# Mutations in an antibody Fv directed at a DUF1450 protein

The site on this DUF1450 domain-containing protein from Bacillales mixes aromatic and aliphatic side chains with glutamates. A binder must cover the nonpolar surface without stranding nearby charges away from water.

Target sequence: MSLGLVVVEVCTRNSIATLPLEDLEDEFPEVAVMRTDCLTMCNMCRAVPYVMVGNKRVYAKTMDQCLELAKEAIAEEIKAFWEA

Starting antibody Fv: VH: QVQLVQSGAEVKKPGSSVKVSCKASGGIVRRLPVSWVRQAPGQGLEWMGWIRSTIDLTNYAQKFQGRVIITADESSNTAYMELNSLKSEDTAVYYCAKLMLIGARGRGRTIRLAIDIWGQGTMVTVSS VL: DIVLTQTPLSLPVSLGDQASISCRSSQSLVDSNGDNYLHWYLQKPGQSPKLLIYKASNRYSGVPDRFSGSGSGTDFTLKISRVEAEDLGVYFCSQSYHKKTLTFGAGTKLELK

Numbering is sequential along each chain. All structures are modelled, and each effect comes from comparing computed interfaces, without experimental measurement. Each trial mutates the reference, the best design up to that point.

## Heavy-chain G to A at position 106

The binder is changed by G to A at heavy-chain position 106, with no net effect on predicted binding. In CDR-H3, the glycine grazes target G4 and L5, and the alanine grazes L5 and F81. Neighbouring heavy-chain residues gain some packing, while heavy-chain L101 loses target P29. The reference stays.

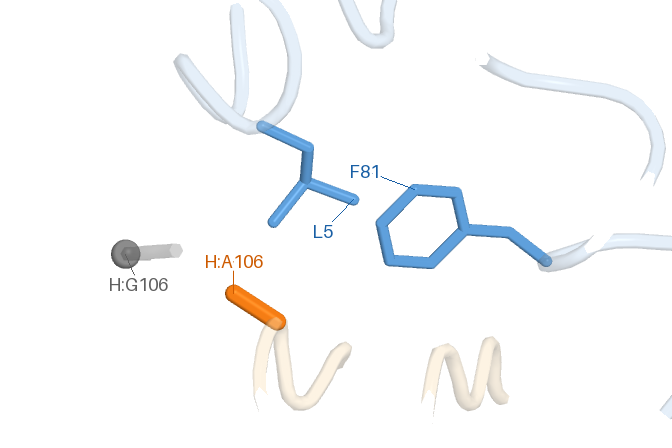
Heavy-chain G to A at position 106 near target L5 and F81, with the old binder laid onto the new pose, the old residue gray, the new orange and the target blue. Dashes in these pictures mark polar contacts in a single prediction; some don't hold up in repeat predictions, and the text doesn't count them.

## Heavy-chain R to F at position 105

R to F at heavy-chain position 105 yields a predicted binder equivalent to the reference. The CDR-H3 arginine only brushes target G4 and A32, whereas the ring rests on L3 and G4. This added packing brings no evident benefit and is not kept.

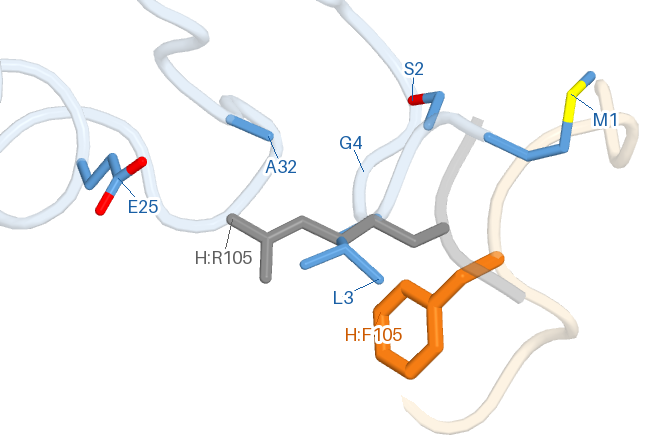
Heavy-chain R to F at position 105, with target L3, G4 and A32.

## Heavy-chain L to I at position 101, R to K at position 109 and I to F at position 111

Carrying these three CDR-H3 mutations, the binder is predicted to bind like the reference. Heavy-chain position 101 trades target P29 for W82 while keeping E30. Position 109 still skims target L5 and F81, and position 111 still covers L5, F81 and W82. Light-chain K99 loses its packing on target W82. Each side chain keeps its chemical class, which may explain the even result. None is retained.

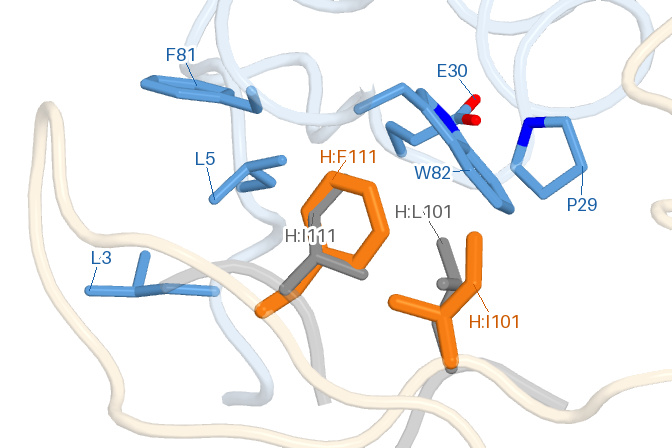
Heavy-chain I to F at position 111 and L to I at position 101, with target L5, P29, E30, F81 and W82.

## Heavy-chain I to L at position 111

If I to L at heavy-chain position 111 is tested, it is expected to come out ahead of the reference. Isoleucine lies against target L5, F81 and W82, and leucine against only the two aromatics. The contacts do not explain the gain, although leucine's different branching may fit more comfortably. This design becomes the reference.

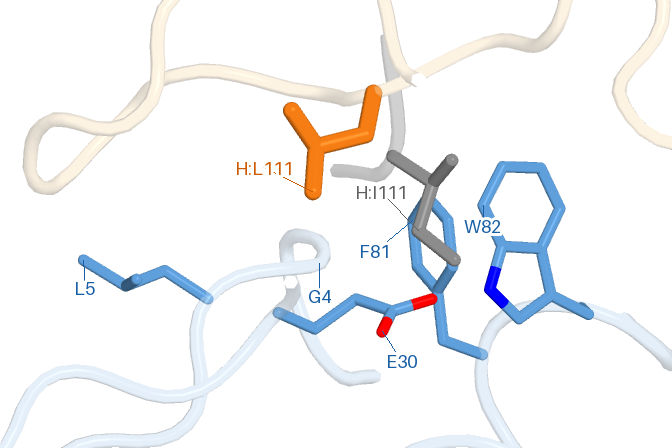
Heavy-chain I to L at position 111, with target L5, F81 and W82.

## Heavy-chain R to Y at position 31, D to G at position 56 and L to S at position 113

Together, these three mutations are a predicted setback. In CDR-H1, tyrosine meets target D26 and E27 as arginine does. However, glycine in CDR-H2 loses a backbone hydrogen bond with target K79, and serine in CDR-H3 gives up leucine's packing on target W82. Either loss could contribute, and all three mutations are dropped.

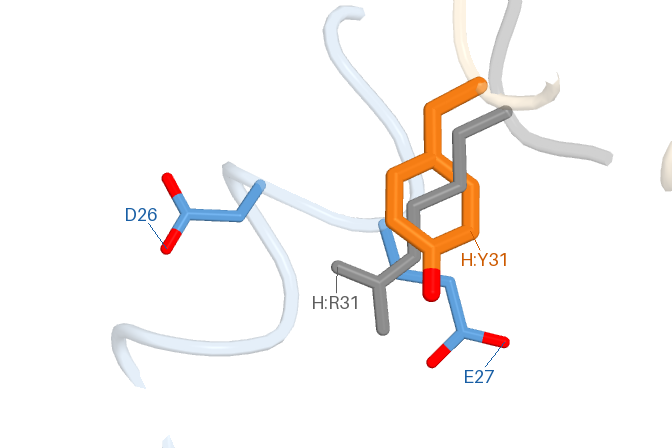
Heavy-chain R to Y at position 31, with target D26 and E27.

## Heavy-chain L to I at position 57

Carrying L to I at heavy-chain position 57, the binder is predicted to attach with about equal firmness. This CDR-H2 residue keeps target W82 and E83 and adds K79. That lysine gains a salt bridge with heavy-chain D56 but loses contact with heavy-chain I55. Either aliphatic side chain seems adequate, and leucine stays.

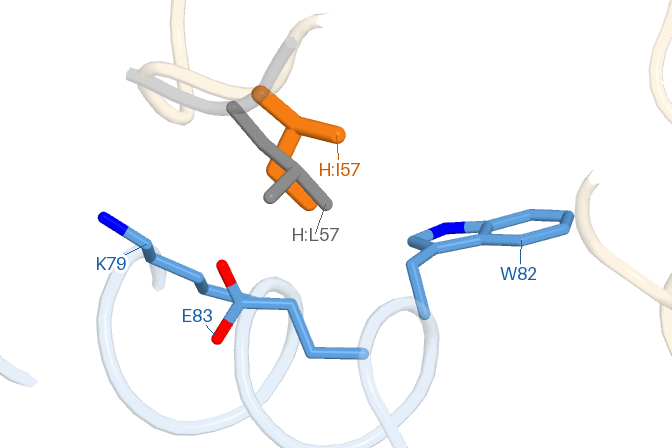
Heavy-chain L to I at position 57, with target K79, W82 and E83.

## Heavy-chain R to I at position 52, M to K at position 100 and G to D at position 108

These three mutations bring a large impairment of predicted binding. In the reference, R52 of CDR-H2 forms a salt bridge with target E30, while M100 and G108 of CDR-H3 make no lasting target contact. The variant cannot be placed reliably on the target. Losing the bridge or disturbing CDR-H3 with new charges could be responsible, and the set is discarded.

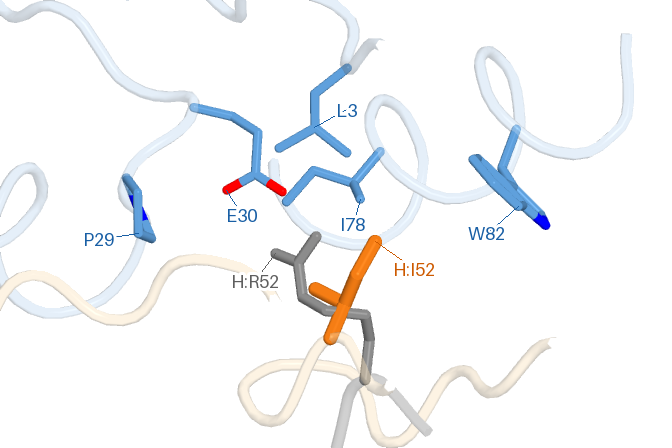
Heavy-chain R to I at position 52, with target P29, E30 and W82.

## Heavy-chain L to D at position 57

L to D at heavy-chain position 57 yields a looser binder in the prediction. Leucine covers target W82 and E83. Aspartate instead touches K79 and brings its negative charge close to E83. Repulsion and lost nonpolar packing plausibly explain why it fares worse than isoleucine. The reference is unchanged.

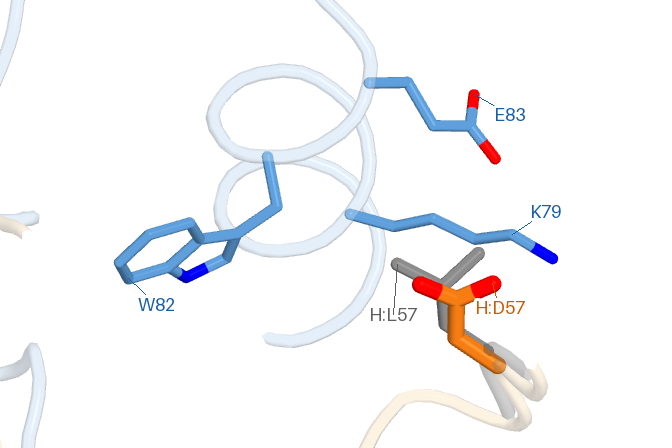
Heavy-chain L to D at position 57, with target K79, W82 and E83.

## Light-chain K to M at position 99

Carrying K to M at light-chain position 99, the binder is predicted to bind worse than the reference. This CDR-L3 lysine lies along target F81 and W82 and hydrogen-bonds to the F81 backbone. Methionine has a similar reach but no amine, and keeps only W82. Light-chain K100 also loses its bond to the target E83 backbone. New CDR-H1 contacts apparently fail to compensate, so lysine stays.

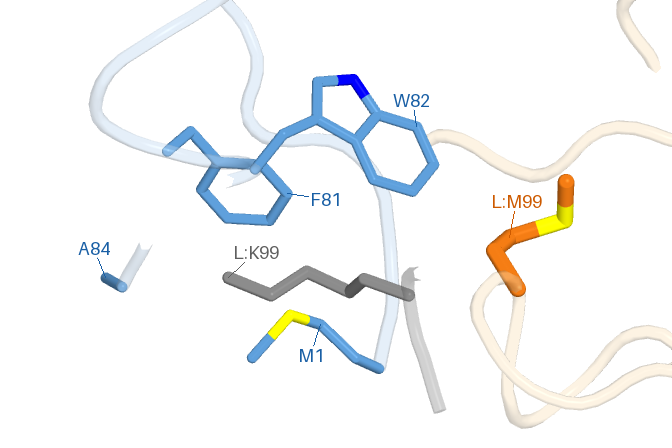
Light-chain K to M at position 99, with target F81 and W82.

## Heavy-chain R to T at position 31

R to T at heavy-chain position 31 should, by prediction, come out level with the reference. Threonine keeps target E27 but loses D26, and heavy-chain R109 picks up target L5. The positive charge at position 31 appears dispensable here, but the mutation is not adopted.

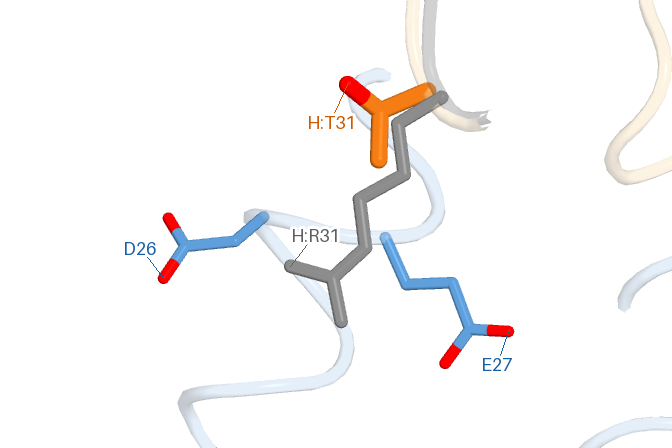
Heavy-chain R to T at position 31, with target D26 and E27.

## Heavy-chain P to R at position 33, R to I at position 52 and T to I at position 58

In sum, these three mutations are a predicted improvement. Where proline has no stable contact, R33 in CDR-H1 packs against target P29 and forms a salt bridge with E30. Heavy-chain position 52 gives up its own bridge to that glutamate and, as isoleucine, meets target W82. Position 58 remains out of steady contact. The glutamate thus keeps a partner, which may be why I52 is accommodated this time, though no single mutation can be credited. All three enter the reference.

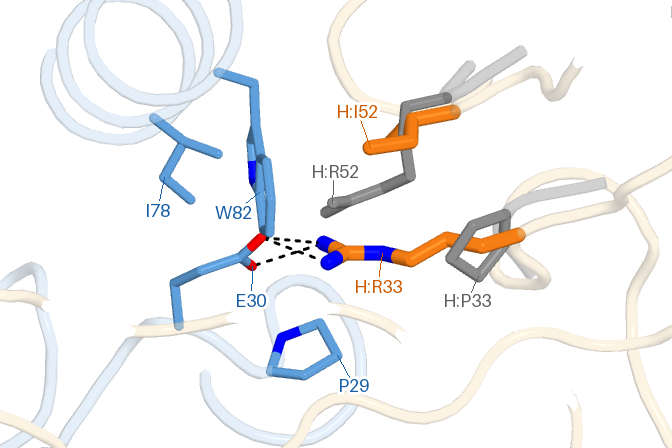
Heavy-chain R to I at position 52 and P to R at position 33, with target P29, E30 and W82.

## Heavy-chain L to E at position 101

Carrying L to E at heavy-chain position 101, the binder is predicted to attach far less firmly. Leucine spans target P29, E30 and W82, whereas glutamate holds none of them. Heavy-chain W50 gains target W82, but light-chain K100 loses its backbone bond to target E83. A carboxylate probably suits neither the nonpolar rings nor the neighbouring acid. Leucine is retained.

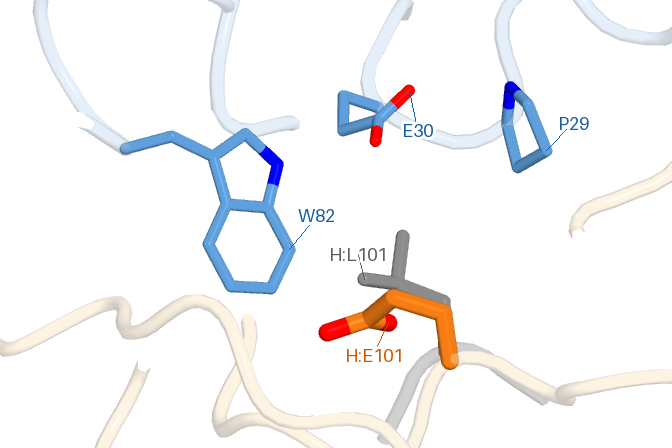
Heavy-chain L to E at position 101, with target P29, E30 and W82.

## Heavy-chain L to F at position 111

The binder is changed by L to F at heavy-chain position 111, and predicted binding is essentially unaltered. The ring keeps leucine's current contacts with target L5, E30 and F81 and adds G4 and W82. There seems to be room for the bulk but no reward for it, so leucine stays.

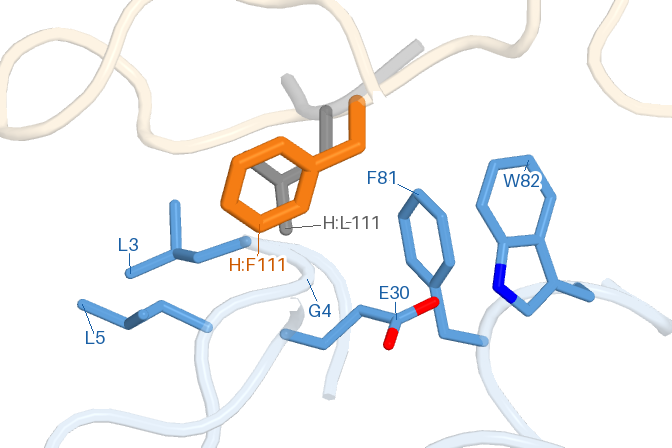
Heavy-chain L to F at position 111, with target G4, L5, E30, F81 and W82.

## Heavy-chain R to T at position 31 and R to P at position 33, with light-chain K to A at position 100

Applied together, these mutations yield a much looser predicted binder, with no dependable pose. In the reference, heavy-chain R31 touches target E27, heavy-chain R33 engages P29 and E30, and light-chain K100 rests on E83 and bonds to its backbone. T31 alone is neutral in an earlier background, so suspicion falls on the other two mutations. Notably, neither heavy-chain position 33 nor 52 now offers target E30 an arginine. The set is rejected.

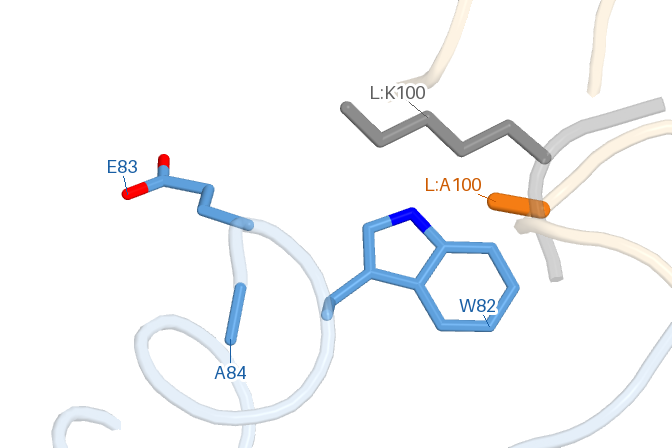
Light-chain K to A at position 100, with target W82, E83 and A84.

## Light-chain K to F at position 99

Carrying K to F at light-chain position 99, the binder is expected to bind worse than the reference. Like methionine, phenylalanine keeps target W82 but loses both the packing and the backbone bond at F81. Heavy-chain T54 gains target E27, apparently to little avail. The reference stands.

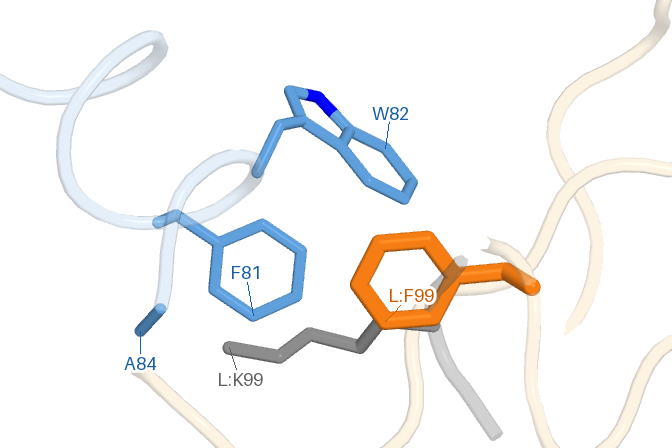
Light-chain K to F at position 99, with target F81 and W82.

## Light-chain K to P at position 99

K to P at light-chain position 99 is expected to come out far behind the reference. Proline also keeps only target W82. Heavy-chain W50 and light-chain K100 gain contacts with that tryptophan, but heavy-chain D56, L57 and L101 lose target K79, E83 and W82, respectively. Proline's constrained backbone may spread the disturbance beyond CDR-L3. It is not kept.

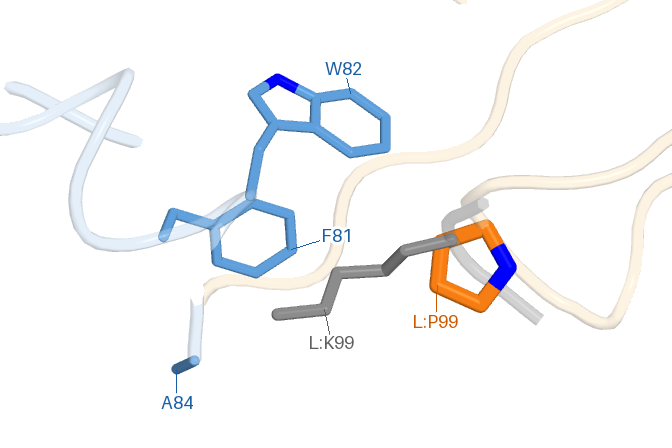
Light-chain K to P at position 99, with target F81 and W82.

## Light-chain H to N at position 98

H to N at light-chain position 98 amounts to a predicted improvement. Neither residue makes a persistent target contact from this CDR-L3 position. Elsewhere, heavy-chain R105 gains a hydrogen bond to the target V31 backbone, and heavy-chain I52 loses target W82. Any benefit is presumably indirect, and its cause is unclear. The mutation is carried forward.

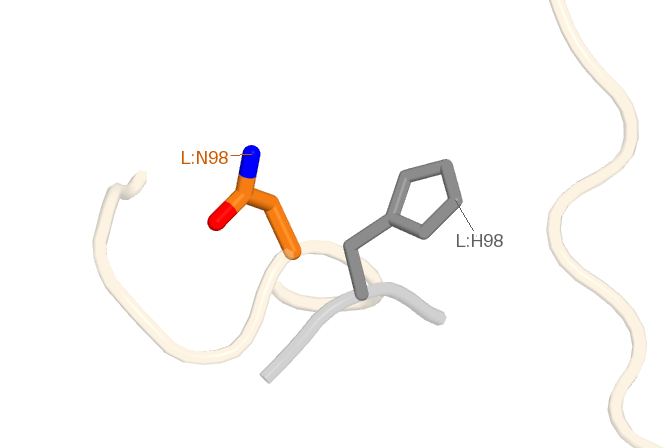
Light-chain H to N at position 98, with no target residue close enough to be drawn.

## Light-chain K to F at position 99, alongside N98

Carrying K to F at light-chain position 99 in this new background, the binder is predicted to attach far less firmly. Phenylalanine again keeps target W82 and forfeits both interactions with F81. Heavy-chain I52 regains target W82 and light-chain K100 bonds to the target A84 backbone, but heavy-chain R105 loses its bond to target V31, which may add to the penalty. Lysine is retained.

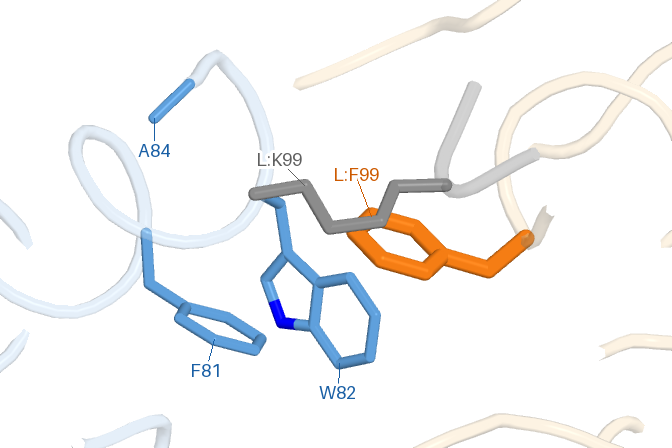
Light-chain K to F at position 99, with target F81, W82 and A84.

## The resulting antibody

The best design combines heavy-chain P to R at position 33, R to I at position 52, T to I at position 58 and I to L at position 111 with light-chain H to N at position 98. It is predicted to bind far better than the starting Fv, with a confidently modelled interface.

Final sequence: VH: QVQLVQSGAEVKKPGSSVKVSCKASGGIVRRLRVSWVRQAPGQGLEWMGWIISTIDLINYAQKFQGRVIITADESSNTAYMELNSLKSEDTAVYYCAKLMLIGARGRGRTLRLAIDIWGQGTMVTVSS VL: DIVLTQTPLSLPVSLGDQASISCRSSQSLVDSNGDNYLHWYLQKPGQSPKLLIYKASNRYSGVPDRFSGSGSGTDFTLKISRVEAEDLGVYFCSQSYNKKTLTFGAGTKLELK

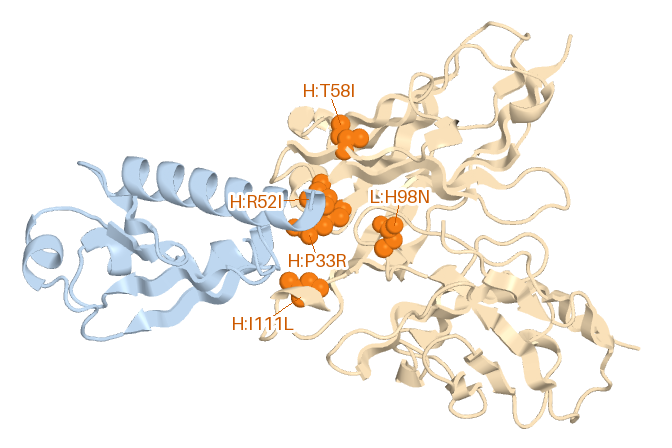
The whole final complex, with the target pale blue, the binder pale orange and side chains that differ from the start as orange spheres.

## What the target wants from a binder

The predictions favor nonpolar cover over target P29, F81 and W82, supplied by leucines at heavy-chain positions 57, 101, 111 and 113. Isoleucine does about as well at 57, as does phenylalanine at 111. They also favor an arginine paired with target E30, which the best design provides from heavy-chain position 33 with isoleucine at 52. Light-chain position 99 calls for lysine, probably because it both packs against target F81 and bonds to its backbone. Light-chain K100 and heavy-chain D56 and R105 make further backbone bonds in the model, though their separate value is not established.

The predictions disfavor acids at heavy-chain positions 57 and 101, nonpolar replacements for light-chain K99, and combinations that leave target E30 without a positive partner. Extra packing from larger side chains at heavy-chain positions 105 and 111 brings no computed gain.